The site on the RNA polymerase sigma factor RpoE from Brachyspira poses a problem of mixed chemistry. Its largely helical surface intersperses leucines, isoleucines and aromatic rings with arginines, lysines and glutamates, so a binder has to deal with grease and charge side by side. Both the structures and the effects on binding described here are computed, not measured.

The target sequence is: MSGVEMAFDENNFLEAFKKGDEEAFKELMEAYKKTLINLVYSLISNYDEAEEIVQDVFVSFYIKRESFEGRSKIYTWLYRVSFNRAVDHIRKKEREKRYRLKEYRNAQMQEAHDNDSINKIIIAESLSKLEDDFRIPLMMAEYENYSYTEISEKLDLPVNTVRTRIFRARKKLLEIIKKMGVTL

The starting design, a three-helix minibinder of 63 residues, is: MTQSEEFIQILENYLDKLLASDDEEEKDRLEKEQAEAARKMAKTAKNPIMKQVLKFSSKPHKR

The predicted pose of the binder on its target:
């Protein structure tokens, strides 16, 4: 029983989900919600905001369920959207901080928050410039603590491909950060 | 040599060894060695971005 994944069961699950089956949707959320919250939290360092972002992603997916193509992995789509919204959240927080500093001229707050905010922005921007093929397995390994075998299964890639992509992703990330003008 | 250049060399060296190996236990050892090298470099890193990237790479991974 445990070693059998029926194509029909997967198709029935996906078809039920596209028709708005709430039990199928609950199963999807149970499978991926914690993983995606960990991803977003790792980027924004705020659990309540991370949970809110991920909840909005699931709501968006549910609303648009009929238009989902079914050719990319659902997990990959959810991961990509969650990442993009986390980056947008970081960008919004930086704009709000800059506006507030401009209004109040708070040098002490600027010193404390500029270093942390700048570092978060640089990391988020560099990750967003990394191709999905490298970014997603890297983040699954480092933020989600997935084993390479788990990543291999979720992304449908050979384990050695996952391994080499992660090593190359680390190199590519450093090259991107350097091109952004950061001295390392 | 900058820390980023040093770490890129380390990553390339370990990748070459991983690609040459057919032994999963050897691959696990190589990954643990790379993680330890990153961890050591992170302790001496002055640049906060470089330190974060090194810490990002310093956890051993299970198969």
């Amino acid at each position: 029983m445990s070693g059998v994944e029926m194509a029909f069961d997967e198709n029935n699950f996906l078809e039920a989900f596209k028709k708005g089956d709430e039990e199928a949707f609950k199963e999807l959320m149970e499978a991926y919600k914690k993983t995606l919250i960990n991803l977003v939290y790792s980027l924004i360092s705020n659990y309540d905001e991370a949970e809110e972002i991920v909840q909005d992603v699931f709501v968006s997916f549910y609303i648009k369920r009929e238009s989902f193509e079914g050719r990319s992995k659902i997990y990959t789509w959810l991961y990509r959207v969650s990442f993009n919204r986390a980056v947008d959240h970081i960008r919004k927080k930086e704009r709000e901080k800059r506006y507030r500093l401009k209004e109040y001229r708070n040098a002490q707050m600027q010193e404390a928050h500029d270093n942390d905010s700048i570092n978060k922005i640089i990391i988020a921007e560099s990750l967003s410039k990394l191709e999905d093929d490298f970014r997603i397995p890297l983040m699954m390994a480092e933020y989600e603590n997935y084993s390479y075998t788990e990543i291999s299964e979720k992304l449908d890639l050979p384990v050695n491909t996952v391994r080499t992509r992660i090593f190359r992703a680390r190199k590519k990330l450093l090259e991107i950060i350097k091109k952004m003008g950061v001295t390392l | 040599m900058t820390q980023s250049e040093e770490f890129i060399q380390i990553l390339e060296n370990y990748l070459d060894k991983l690609l040459a190996s057919d032994d999963e236990e050897e691959k696990d050892r190589l990954e643990k060695e790379q993680a330890e090298a990153a961890r050591k470099m992170a302790k001496t890193a002055k640049n906060p971005i470089m330190k974060q990237v090194l810490k990002f790479s310093s956890k051993p991974h299970k198969r």

All mutations are in the binder, and every residue numbered above 100 belongs to the target. Each step is compared with the baseline, the best design up to that point.

K27I/I49V yields a binder that, compared to the starting baseline, is predicted to grip the target far more firmly. In helix 2, K27 hydrogen-bonds to target N160 but holds its positive charge close to R163. Isoleucine gives up that bond, removes the likely repulsion and lies against R163 and F167. In helix 3, the smaller V49 trades target I177 for I123. Charge relief is a plausible explanation, though either mutation could contribute. Both are carried forward.

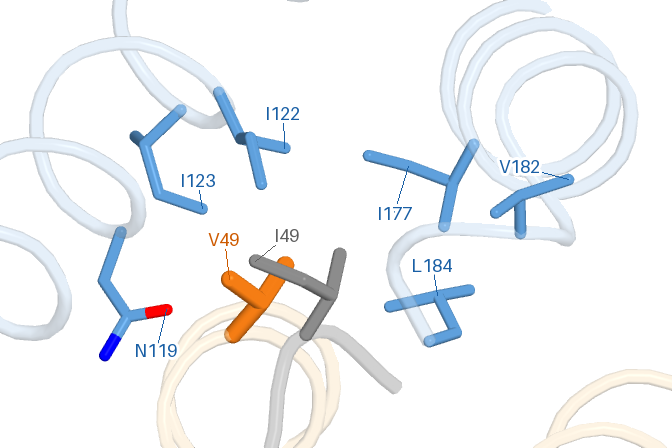
I49V beside target N119, I122, I123, I177 and L184, with the old side chain gray, the new one orange and target residues blue. The close-ups each come from a single predicted structure, whose polar contacts are dashed; some don't hold up in repeat predictions, and the text doesn't count them.

Against the target, the K62T/R63Q form is predicted to perform worse than the baseline. In the binder's tail, K62 rests on target S147, and R63 grazes S147 and T149. Neither replacement keeps a persistent contact, and the binder shifts on the target, suggesting that the tail helps to position it. The baseline stands.

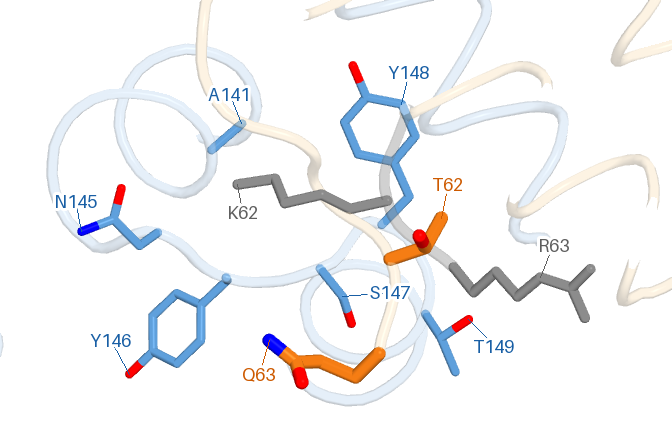
K62T/R63Q near target S147, Y148 and T149.

The E12I/H61W variant is expected to bind the target more avidly than the baseline. In helix 1, E12 touches target L174 and forms a salt bridge with K178. Isoleucine instead spans K171, L174 and E175, while binder E5 and Q9 take over at K178. In the tail, H61 touches target Y148, whereas tryptophan finds no lasting partner. Nonpolar packing at position 12 therefore seems the likelier cause, but it is not isolated. Both mutations join the baseline.

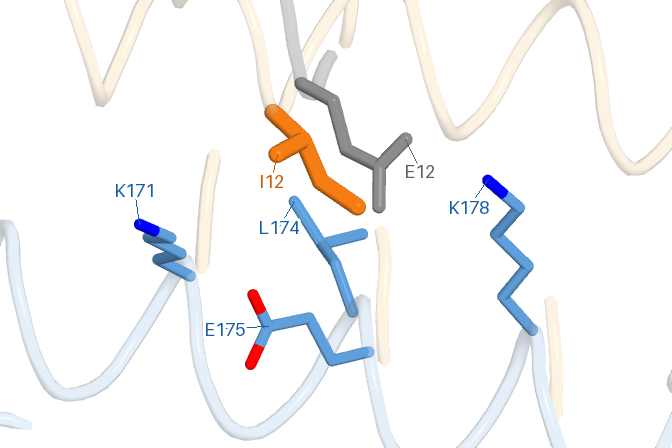
E12I beside target K171, L174, E175 and K178.

S4F/I27Q is a predicted loss for binding and is not kept. Near the start of helix 1, phenylalanine reaches target I177, K178 and G181 but cannot make serine's hydrogen bond to the L184 backbone. Q27 makes a backbone hydrogen bond with target R163 but gives up isoleucine's contact with F167. Either sacrifice might outweigh what is gained.

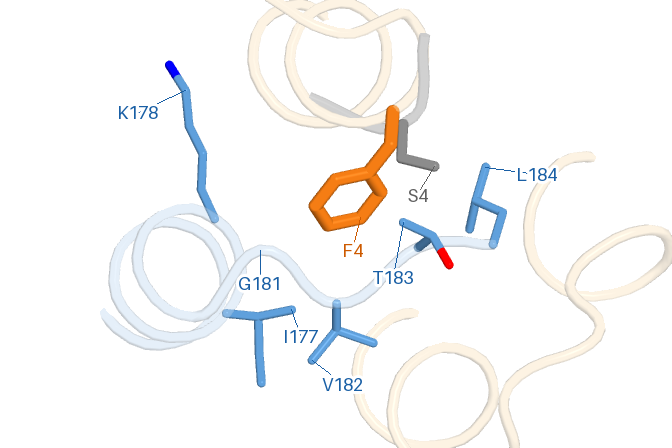
S4F beside target I177, K178, G181, T183 and L184.

I12V/F56A yields a binder that, in the model, grips the target far less firmly than the baseline, which stays in place. F56 in helix 3 occupies a pocket lined by target L127, L138, M139, E142, Y143 and L173, and alanine reaches only E142. V12 loses E175 but retains K171 and L174. Emptying that largely hydrophobic pocket is probably the greater cost.

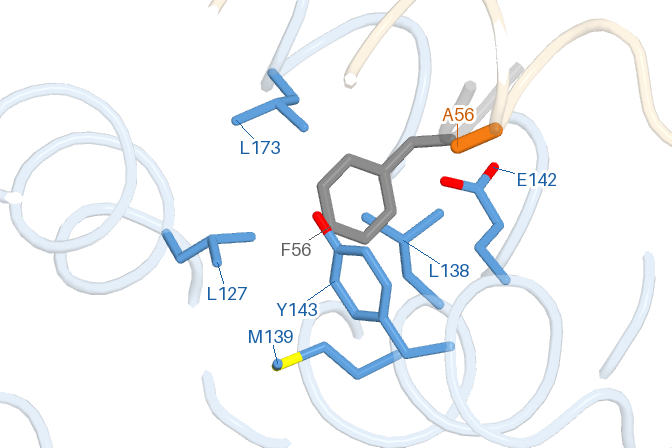
F56A among target L127, L138, M139, E142, Y143 and L173.

Against the target, the E5F/V49I form is computed to perform worse than the baseline, so it is dropped. F5 in helix 1 keeps glutamate's contact with target K178 and adds G181, while I49 touches the same residues as valine. The contacts do not explain the decline, though losing a negative charge near K178 or crowding position 49 could matter.

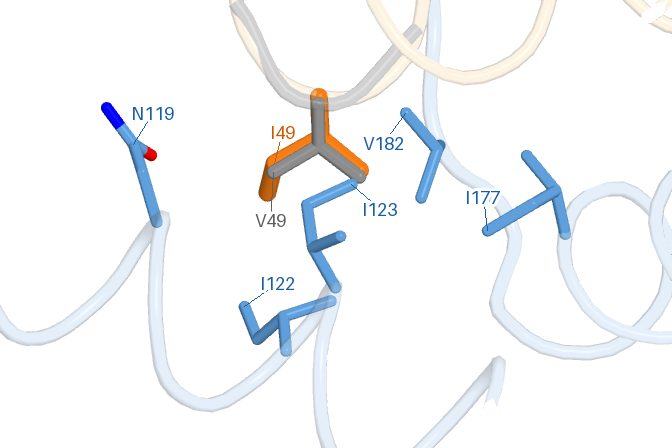
V49I beside target N119, I122, I123 and V182.

The S4V/K55R variant is expected to bind less avidly than the baseline and is set aside. Position 55 in helix 3 only brushes target E142, whether as lysine or arginine. V4 touches target L184 but loses the hydrogen bond to its backbone and the contact with T183. As with phenylalanine, the missing serine hydroxyl is a reasonable suspect.

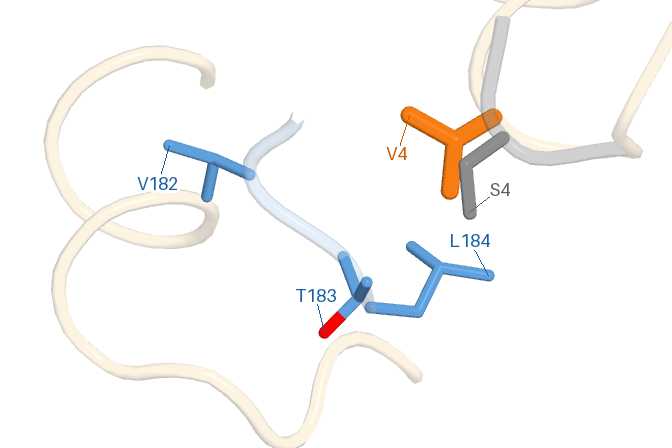
S4V beside target V182, T183 and L184.

S4A/M50F is a large predicted loss for binding, and neither mutation is retained. In the baseline, M50 in helix 3 nestles among target I177, V182, T183 and L184, the same chain end that S4 holds. The variant cannot be placed reliably, so its contacts are unknown. Alanine lacks the hydroxyl, and a rigid ring may not fit where flexible methionine does.

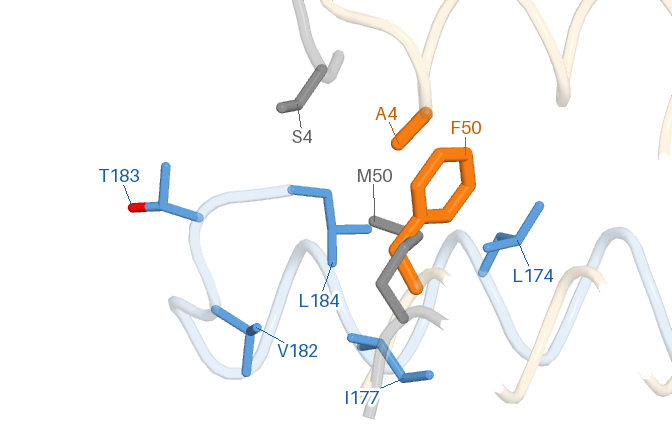
S4A/M50F with target L174, I177, V182, T183 and L184.

V53I/F56E yields a binder predicted to grip far less firmly than the baseline, and it is discarded. V53 in helix 3 ordinarily sits against target L173 and I177, next to the F56 pocket. No trustworthy arrangement emerges for the variant. Burying a carboxylate among leucines and beside target E142 should be costly, although the extra bulk at position 53 may also hurt.

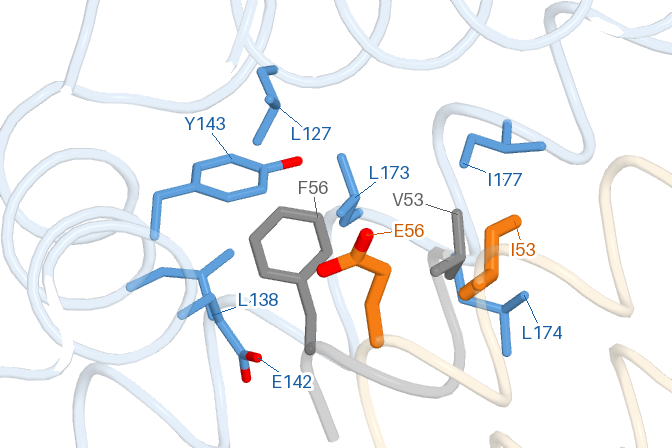
V53I/F56E with target L127, L138, E142, Y143, L173 and I177.

Against the target, the L15Q/L19T form is predicted to perform far worse than the baseline. In helix 1, L15 covers target F167, R170 and K171, and L19 covers F167 and R168. With polar replacements, the binder's placement becomes uncertain. Leucine presumably suits both the aromatic ring and the hydrocarbon stems of those basic side chains. Both leucines stay.

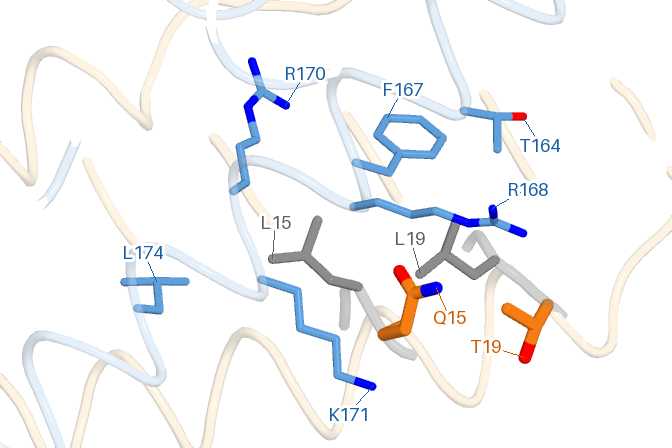
L15Q/L19T laid onto the baseline's pose, near target F167, R168, R170 and K171.

The Q34M/M50F variant is expected to bind far less avidly than the baseline and is not adopted. Q34 in helix 2 hydrogen-bonds to target R170, a role for which methionine is poorly suited. As in the earlier step containing M50F, there is no dependable complex to inspect. That recurrence casts suspicion on F50 without clearing either accompanying mutation.

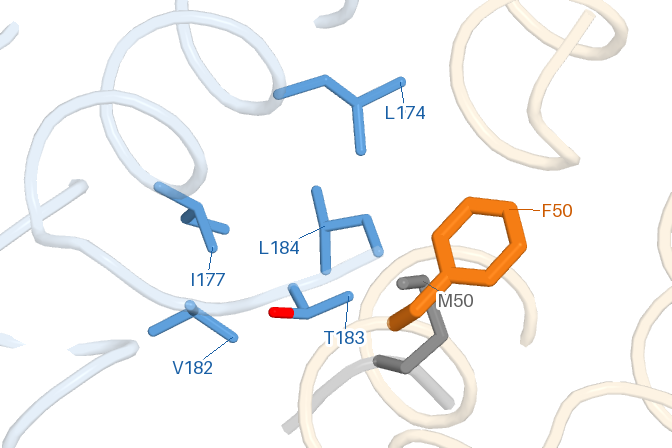
M50F with target L174, I177, V182, T183 and L184.

I27K/M50L is a large computed loss for binding, leaving the baseline unchanged. K27 makes a backbone hydrogen bond with target R163, but it returns a positive charge to that neighborhood and abandons F167. L50 holds none of methionine's contacts with target I177 and V182 through L184, perhaps because its branched side chain lacks the reach. Both changes may contribute.

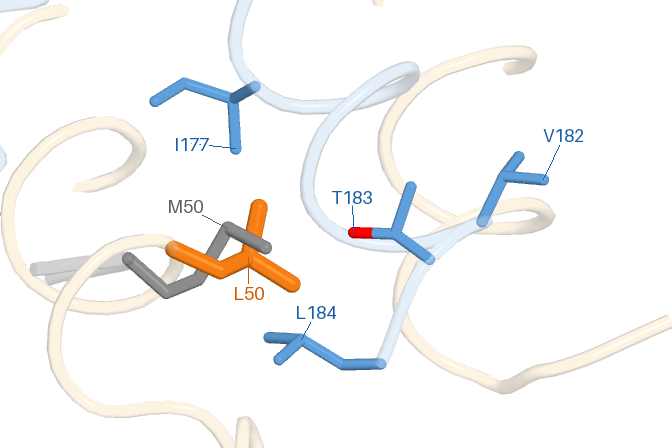
M50L with target I177, V182, T183 and L184.

P48H/F56L yields a binder whose modelled grip is far weaker than the baseline's, so it is not carried forward. At the start of helix 3, histidine touches target N119 just as proline does. L56 keeps target E142, Y143 and L173 but misses L127, L138 and M139. Hydrophobicity alone seems insufficient for this pocket, although an effect of losing the proline cannot be excluded.

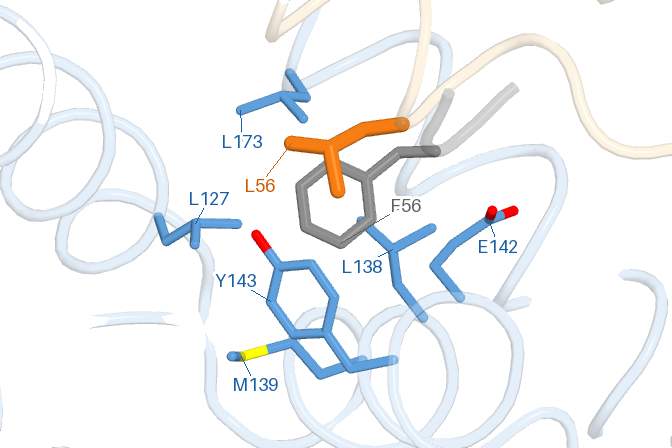
F56L among target L127, L138, M139, E142, Y143 and L173.

Against the target, the E31W/K46V form is predicted to perform worse than the baseline and is dropped. E31 in helix 2 lies against target Y148 and F167 and hydrogen-bonds to the tyrosine. Tryptophan keeps F167 but exchanges Y148 for R170. In the loop before helix 3, K46 only skims target L184, whereas V46 forms a main-chain hydrogen bond with it. That gain may be too little to offset losing Y148, along with packing by binder M50 on I177 and V53 on L173.

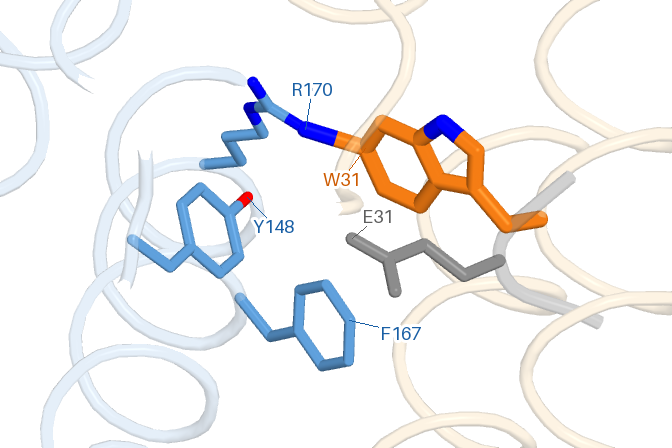
E31W beside target Y148, F167 and R170.

The I12K/K55P variant is expected to bind far less avidly than the baseline, which is retained. Its position on the target is unresolved, so the explanation rests on chemistry. Lysine would bring positive charge near target K171 and K178, where I12 covers L174. K55 scarcely meets target E142, but a proline there could disrupt helix 3 immediately before F56.

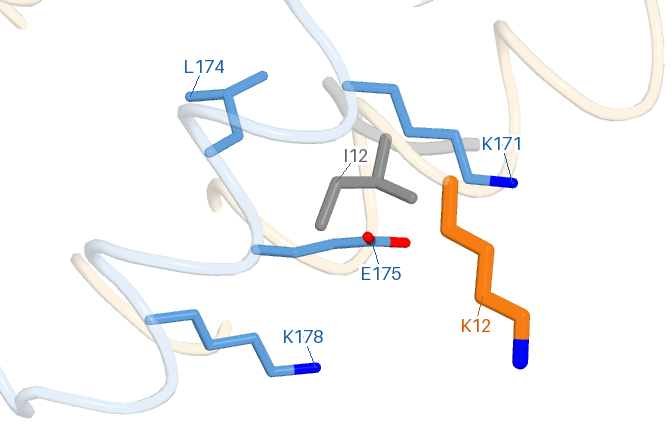
I12K laid onto the baseline's pose, near target K171, L174, E175 and K178.

S57M/S58V is a predicted gain for binding. In helix 3, S57 touches only target R170, while methionine extends to L173 and L174 as well. Position 58 goes from no stable contact to a glancing one with R170. The added hydrophobic coverage at 57 looks the stronger explanation, though the two are not tested separately. Both are kept.

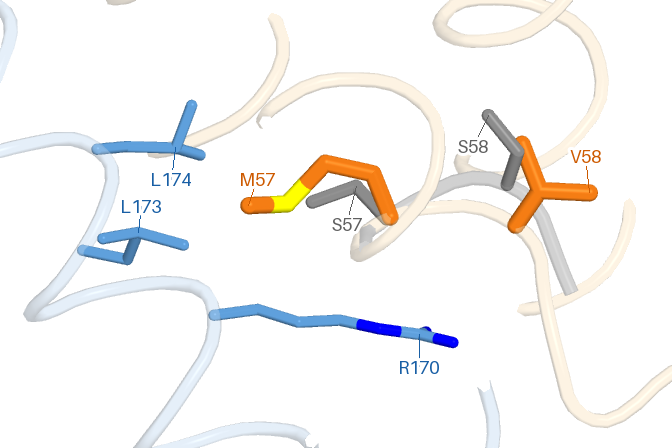
S57M/S58V beside target R170, L173 and L174.

The best design overall carries E12I/K27I/I49V/S57M/S58V/H61W. It has a confidently modelled interface and is predicted to bind far better than the start. Its sequence is: MTQSEEFIQILINYLDKLLASDDEEEIDRLEKEQAEAARKMAKTAKNPVMKQVLKFMVKPWKR

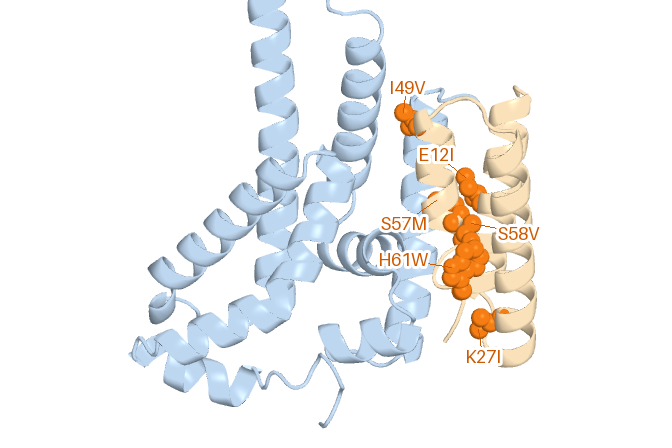
The whole final complex, with the target pale blue, the binder pale orange and side chains that differ from the start as orange spheres.

Because the mutations come in pairs, preferences at single positions remain inferences. The predictions favor aliphatic side chains along the target helix running from R163 to I177: binder I12, L15, L19 and I27 around F167 and L174, and M57 reaching L173 and L174. They also favor a full aromatic ring at binder position 56, flexible methionine at 50 and compact valine at 49.

Around that core, they favor keeping specific polar partners: binder S4 for the target's L184 backbone, E31 for Y148, Q34 for R170, and the K62 and R63 tail near S147. They argue against shrinking or charging position 56, making the helix 1 leucines polar, placing lysine beside the target's basic residues, putting proline within helix 3, and trading a well-placed hydrogen bond for mere bulk.